# Substitutions in a nanobody against a Burkholderiales phospholipase/carboxylesterase/thioesterase domain

A cysteine, with its small, sulfur-bearing side chain, sits in a helix among the largely nonpolar residues of this binding site. It belongs to the target, a phospholipase/carboxylesterase/thioesterase domain-containing protein from Burkholderiales. The binder is a nanobody of 117 residues. All structures and binding effects described here are computed, and none is measured.

Target sequence: MIRFLAQLQSAYDIDPQKTVISGFSQGGILSASVALSAPECVAGFGVLSGRILPELEPHLAGTERLAKLRGFIGHGECDSKLPVTWAQRSDRLLDELGVAHLTRLYPIDHEISAAMQADFLQWLQGVTKAH

Starting nanobody: QVQLQESGGGLVQAGGSLRLSCKASGITFSDSVTTWYRQAPGKERELVALILIPGATYTVDSVKGRFTISRDNVQNTVYLEMNNLKPEDTAVYYCNAWSRRTVLFYWGQGTQVTVSS

In silico complex, binder last:
Amino acid sequence: MIRFLAQLQSAYDIDPQKTVISGFSQGGILSASVALSAPECVAGFGVLSGRILPELEPHLAGTERLAKLRGFIGHGECDSKLPVTWAQRSDRLLDELGVAHLTRLYPIDHEISAAMQADFLQWLQGVTKAH
Amino acid sequence: QVQLQESGGGLVQAGGSLRLSCKASGITFSDSVTTWYRQAPGKERELVALILIPGATYTVDSVKGRFTISRDNVQNTVYLEMNNLKPEDTAVYYCNAWSRRTVLFYWGQGTQVTVSS
Repeated sequence: MIRFLAQLQSAYDIDPQKTVISGFSQGGILSASVALSAPECVAGFGVLSGRILPELEPHLAGTERLAKLRGFIGHGECDSKLPVTWAQRSDRLLDELGVAHLTRLYPIDHEISAAMQADFLQWLQGVTKAH
Repeated sequence: QVQLQESGGGLVQAGGSLRLSCKASGITFSDSVTTWYRQAPGKERELVALILIPGATYTVDSVKGRFTISRDNVQNTVYLEMNNLKPEDTAVYYCNAWSRRTVLFYWGQGTQVTVSS
């Protein structure tokens, strides 16, 4: 099941510093693709059991534009659909790009555990409180 | 009001080709991340291809080399060129756009593609 997690926004007042884009699996892939190519539009992104596409790396925003972006990577150590090495590669890429992020691995398959959800929500509160 | 309209689906024999179109009003694809999804009966909706605002593209492995996403900024239309179609490509295909301006996702209603063996 592909799910997109997005912060609710009013039609009259869209504040990028209060907007986080996230998703599970392919939704996480899309969320990272959007945030890393258009970082001025969001404060952060979440990749829940997803990956950052290697094909898009040459087309991502430059380090200066990424400086305020925040990332969350949550992934199952036993993920049978998207091996955990994708989370490790994403973690290294965000380090190279200078994107502040939190990476958490869990003893689960291709899914979202209660622990992952709790960590993501705590991280989300920190991002949307703004700084 | 934003609308996405898919077209170009239909019935085709295995090995055949189709070109899907997604035309937008109320947003511009040159300022959007646009994605084609598909959903076969009883299956989860799955990502097929995407195109970023600068024009970089990605297609999933199962259709790589057979499907190509492209964008015409003058016509404000995104395409999915589908070649060498297989019965397992049978699905409803959806256009999705994330607008940089509104920071929202928009969905089309979908177009049916049926590949007969």

Numbering is sequential along each chain and follows no antibody scheme. Initially, the nanobody's CDR3 loop covers that cysteine, C41, along with target I14, I21, L30, V34 and A38. CDR1 also reaches V34, while CDR2 lies along target S37, R51, L53, E55, L56 and H59. Each mutant is made from the running best and compared with it.

## 1. T to K at position 35

With T to K introduced at position 35 in CDR1, the predicted affinity for the target falls. The threonine only grazes target L30, and the mutant has no reliable modelled placement. A long, charged lysine is plausibly a poor neighbour for that leucine. The starting design remains the running best.

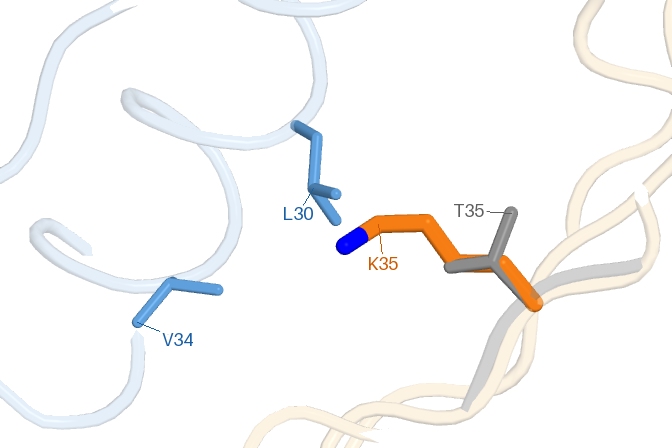
T to K at position 35, laid onto the earlier pose near target L30 and V34, with the old side chain gray, the new one orange and target residues blue. Dashes in these pictures mark polar contacts in a single prediction; the text follows the consensus of the predictions, so the two can differ.

## 2. L to V at position 52 and W to L at position 98

With L to V at position 52 in CDR2 and W to L at position 98 in CDR3, this binder is predicted to grip the target worse. Binder L52 rests against target S37 and L56, and W98 covers target V34, A38 and C41. The mutant's position is uncertain. Both replacements are smaller and may leave gaps, but this pair cannot separate their effects. Neither is kept.

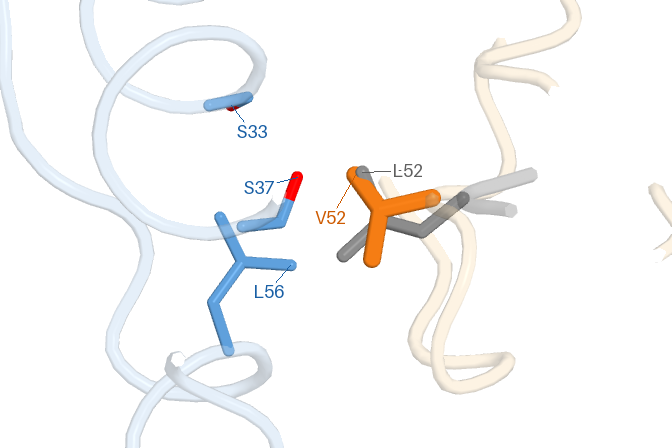
L to V at position 52, with target S33, S37 and L56.

## 3. W to F at position 98

According to the prediction, W to F at position 98 makes the binder better at holding the target. Phenylalanine retains target V34 and C41 while giving up A38, and binder V103 gains contact with C41. The smaller ring may let CDR3 settle more snugly while still offering a flat, nonpolar face. This mutant becomes the running best.

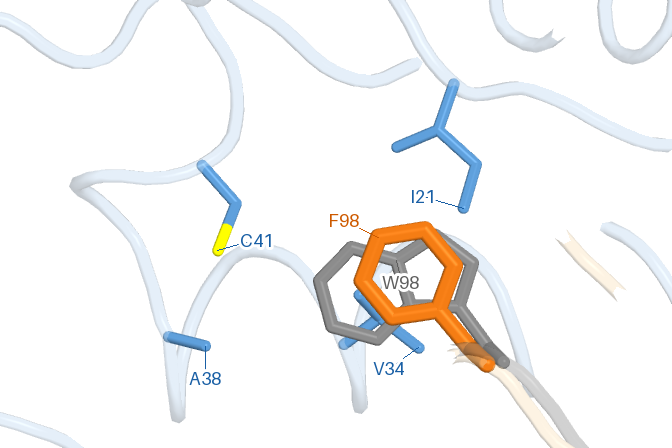
W to F at position 98, with target I21, V34, A38 and C41.

## 4. A to T at position 56

A to T at position 56 in CDR2 comes out as probably far looser than the running best in the model. The alanine's methyl group lies against target H59, whereas the threonine mutant finds no dependable binding arrangement. There may be too little room here for a branched side chain. Alanine stays.

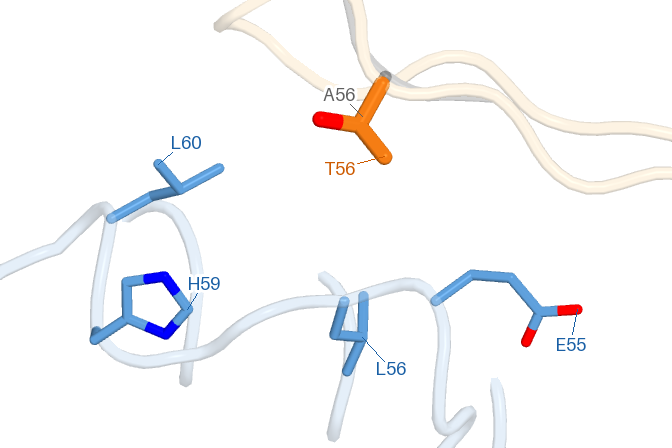
A to T at position 56, with target E55, L56, H59 and L60.

## 5. Y to H at position 58

With Y to H introduced at position 58 in CDR2, the computed affinity falls. The tyrosine hydrogen-bonds to target R51 and leans on L53 and E55. The mutant cannot be placed with confidence. One reading is that histidine's polar ring neither reproduces the tyrosine's contacts nor offers a good nonpolar surface in exchange. The substitution is dropped.

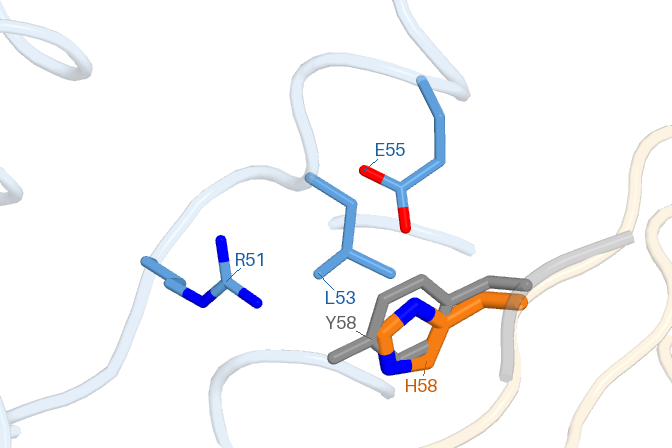
Y to H at position 58, with target R51, L53 and E55.

## 6. I to F at position 53

With I to F at position 53 in CDR2, this binder is expected to grip the target about the same. Isoleucine just brushes target A38, while phenylalanine lies against both S37 and A38. The added contact brings no clear predicted gain, perhaps because these small residues offer a ring little burial. The running best is unchanged.

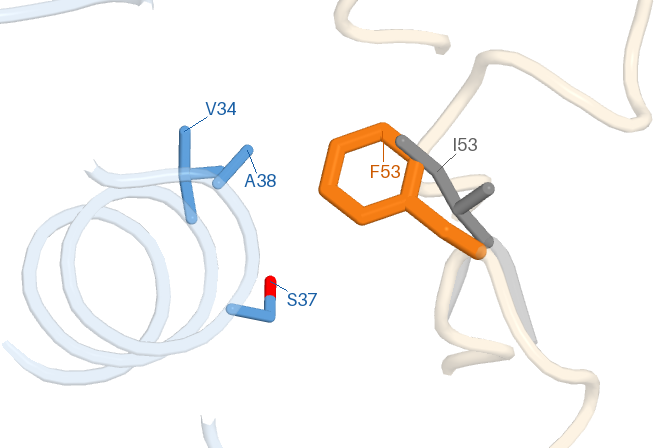
I to F at position 53, with target V34, S37 and A38.

## 7. V to I at position 103 and F to Y at position 105

According to the prediction, V to I at position 103 together with F to Y at position 105, both in CDR3, makes the binder worse at holding the target. Binder V103 touches target C41, and F105 sits against target I21 and L30. No trustworthy pose emerges for the mutant. Tyrosine may bring a hydroxyl into greasy surroundings, or isoleucine may have an awkward shape; neither is tested alone. Both are discarded.

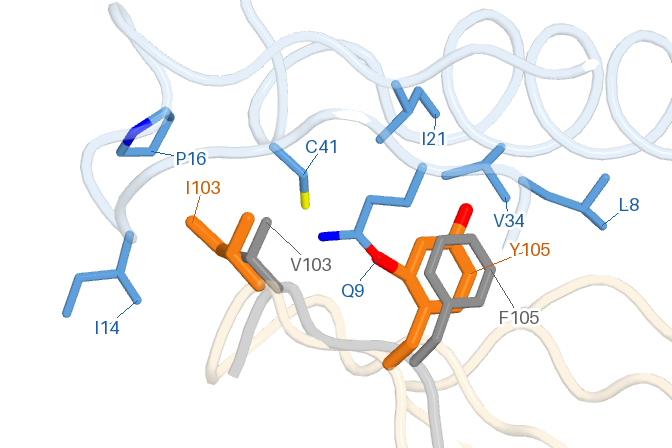
V to I at position 103 and F to Y at position 105, with target I14, I21, V34 and C41.

## 8. T to L at position 57

T to L at position 57 in CDR2 is modelled as probably indistinguishable from the running best. Either side chain only skims target L56, so the extra nonpolar bulk seems to go unused. A backbone hydrogen bond between binder L47 and target Q26 also disappears, without evident cost. Threonine is retained.

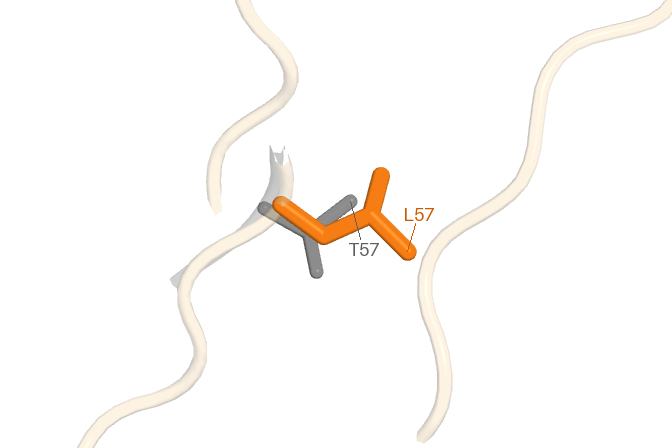
T to L at position 57, with no target residue close enough to be drawn.

## 9. L to T at position 52 and T to L at position 57

With L to T introduced at position 52 and T to L at position 57, the predicted affinity falls sharply. In the running best, binder L52 nestles among target S33, S37 and L56, while T57 hardly meets the target. The mutant lacks a credible pose. Since leucine at 57 is neutral alone, the likely cause is position 52, where threonine is shorter and more polar than leucine. Neither substitution goes forward.

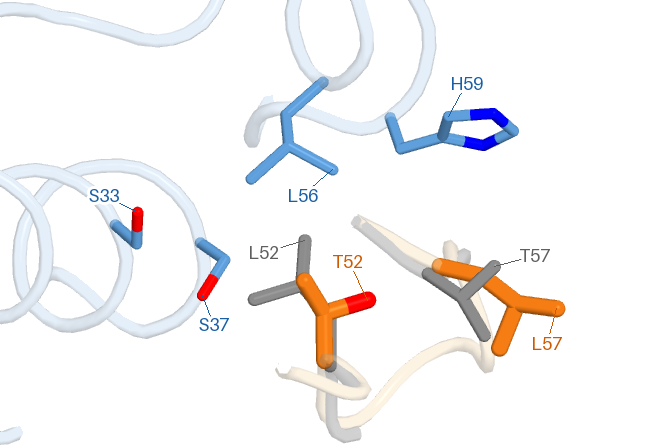
L to T at position 52 and T to L at position 57, laid onto the earlier pose near target S33, S37, L56 and H59.

## 10. V to Y at position 33

With V to Y at position 33 in CDR1, this binder is predicted to grip the target far worse. The valine meets target V34 in a compact nonpolar contact, and with tyrosine the model settles on no convincing arrangement. The large ring probably crowds the target helix. Valine stays.

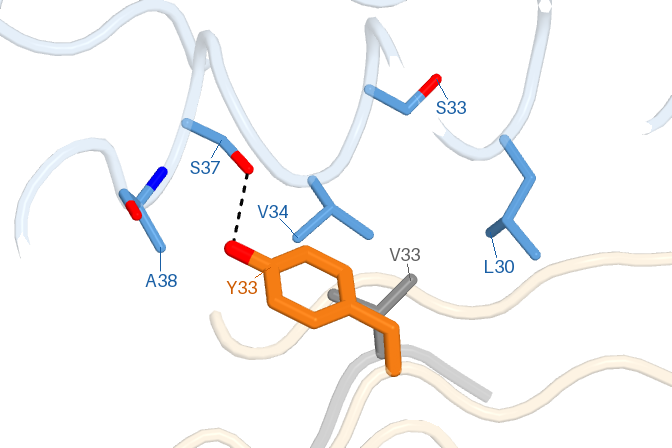
V to Y at position 33, with target L30, S33, V34, S37 and A38.

## 11. P to E at position 54 and V to L at position 103

According to the prediction, P to E at position 54 in CDR2 with V to L at position 103 in CDR3 makes the binder better at holding the target. The proline has no consistent partner, and glutamate only grazes target S37 and H59. At 103, valine touches target C41, while leucine also reaches I14 and P16. That wider nonpolar contact is a plausible explanation, although the pair does not isolate it. Both enter the running best.

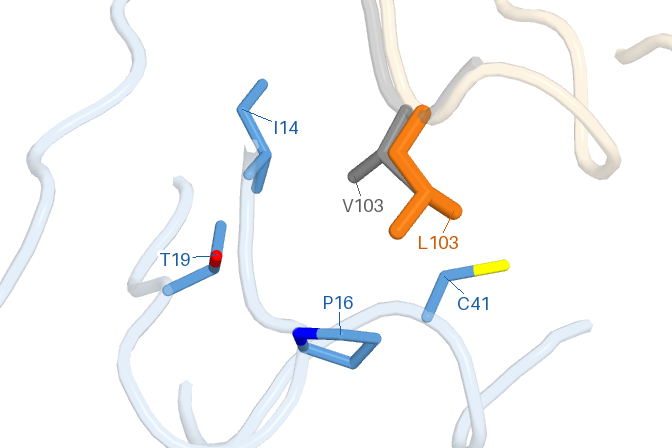
V to L at position 103, with target I14, P16, T19 and C41.

## 12. Y to V at position 58

Y to V at position 58 is computed to be probably far tighter than the running best. Valine gives up the hydrogen bond to target R51 and the contact with L53, keeps E55 and gains L56. Elsewhere, binder E46 replaces L47 in side-chain packing against target Q26, binder F105 gains target V34, and binder K64 loses its salt bridge to target E55.

These scattered changes suggest that a compact, nonpolar side chain lets the whole nanobody reseat, which the polar histidine ring apparently does not achieve. The predicted gain comes despite the loss of a hydrogen bond and a salt bridge. Valine is carried forward.

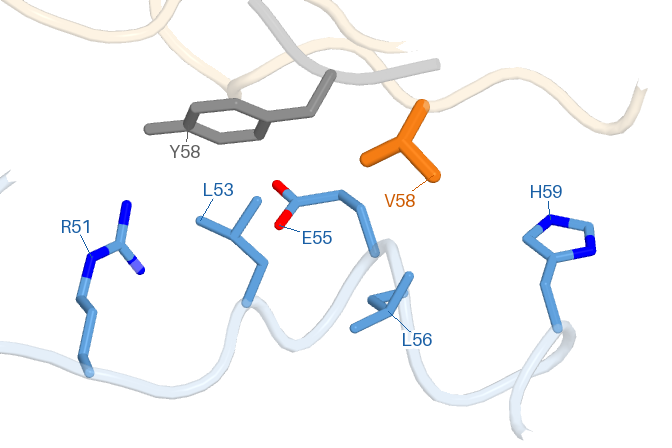
Y to V at position 58, with target R51, L53, E55, L56 and H59.

## 13. L to G at position 104

With L to G introduced at position 104 in CDR3, the predicted affinity holds steady. Leucine rests against target Q9, while glycine makes no lasting contact. Touching this polar residue evidently contributes little in the model. The running best keeps its leucine.

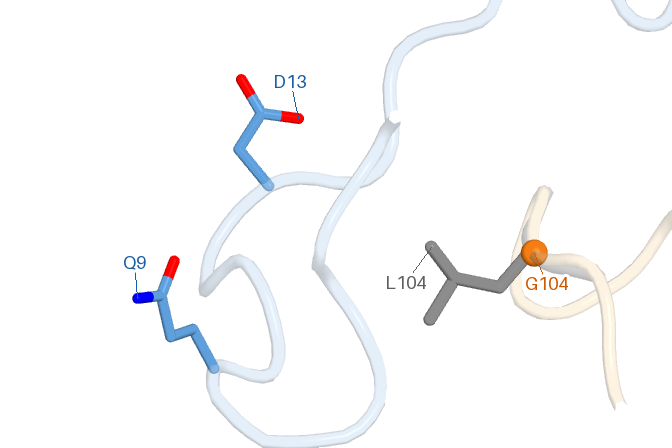
L to G at position 104, with target Q9 and D13.

## 14. F to L at position 98

With F to L at position 98, this binder is expected to grip the target far worse. Phenylalanine spans target V34 and C41, and the leucine mutant cannot be positioned reliably. This time leucine at 98 is tested alone. Nonpolar character seems insufficient, and the patch probably needs the breadth of an aromatic ring. Phenylalanine stays.

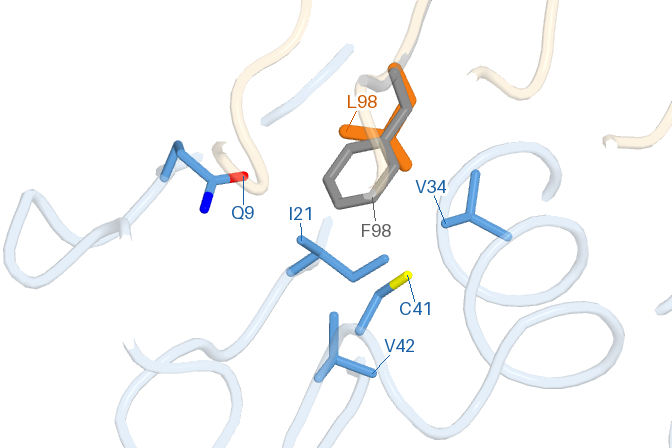
F to L at position 98, laid onto the earlier pose near target I21, V34, C41 and V42.

## 15. E to Y at position 54

According to the prediction, E to Y at position 54 makes the binder no better or worse at holding the target. Glutamate scarcely reaches target H59, and tyrosine finds no stable partner. This tolerance supports, without proving, the idea that L103 drives the gain in mutant 11. Glutamate is retained.

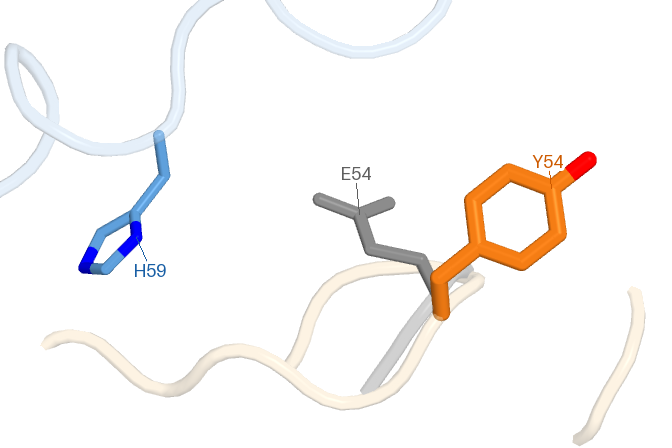
E to Y at position 54, with target H59.

## The overall best design

Mutant 12 is the overall best, with a confidently modelled interface and far better predicted binding than the start. It carries P to E at position 54, Y to V at 58, W to F at 98 and V to L at 103.

Final nanobody: QVQLQESGGGLVQAGGSLRLSCKASGITFSDSVTTWYRQAPGKERELVALILIEGATVTVDSVKGRFTISRDNVQNTVYLEMNNLKPEDTAVYYCNAFSRRTLLFYWGQGTQVTVSS

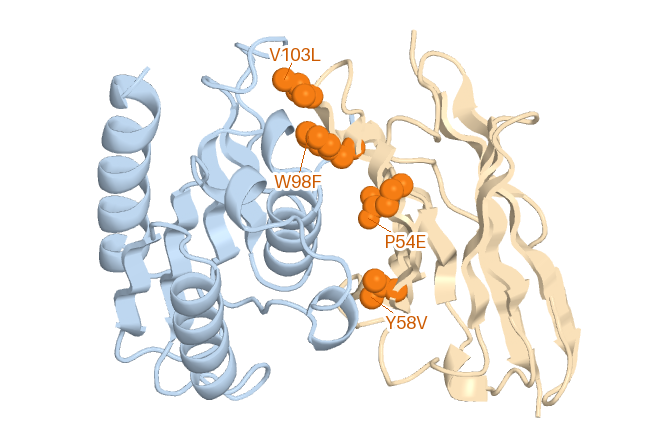
The whole final complex, with the target pale blue, the binder pale orange and the side chains that differ from the start as orange spheres.

## What this target wants from a binder

The predictions favor well-fitted nonpolar side chains on two patches. On the first, binder position 98 does best with phenylalanine across target V34 and C41. Leucine at 103 reaches target I14, P16, T19 and C41, phenylalanine at 105 covers I21, L30 and V34, and a small valine suits 33. On the second, they favor leucine at 52 and valine at 58 against target L56, with alanine at 56 beside target H59. The evidence for 52, 103 and 105 comes from paired substitutions.

In the framework, binder Y37 and L47 hydrogen-bond to target Q26, and binder E44 to target S25, though no substitution tests them. Also untested is binder D61, which lies near the like charge of target E55. Positions 53, 54, 57 and 104 tolerate the replacements tried.

The predictions argue against extra bulk at 33 or 56, lysine at 35, histidine at 58, leucine at 98 and, less directly, shorter side chains at 52.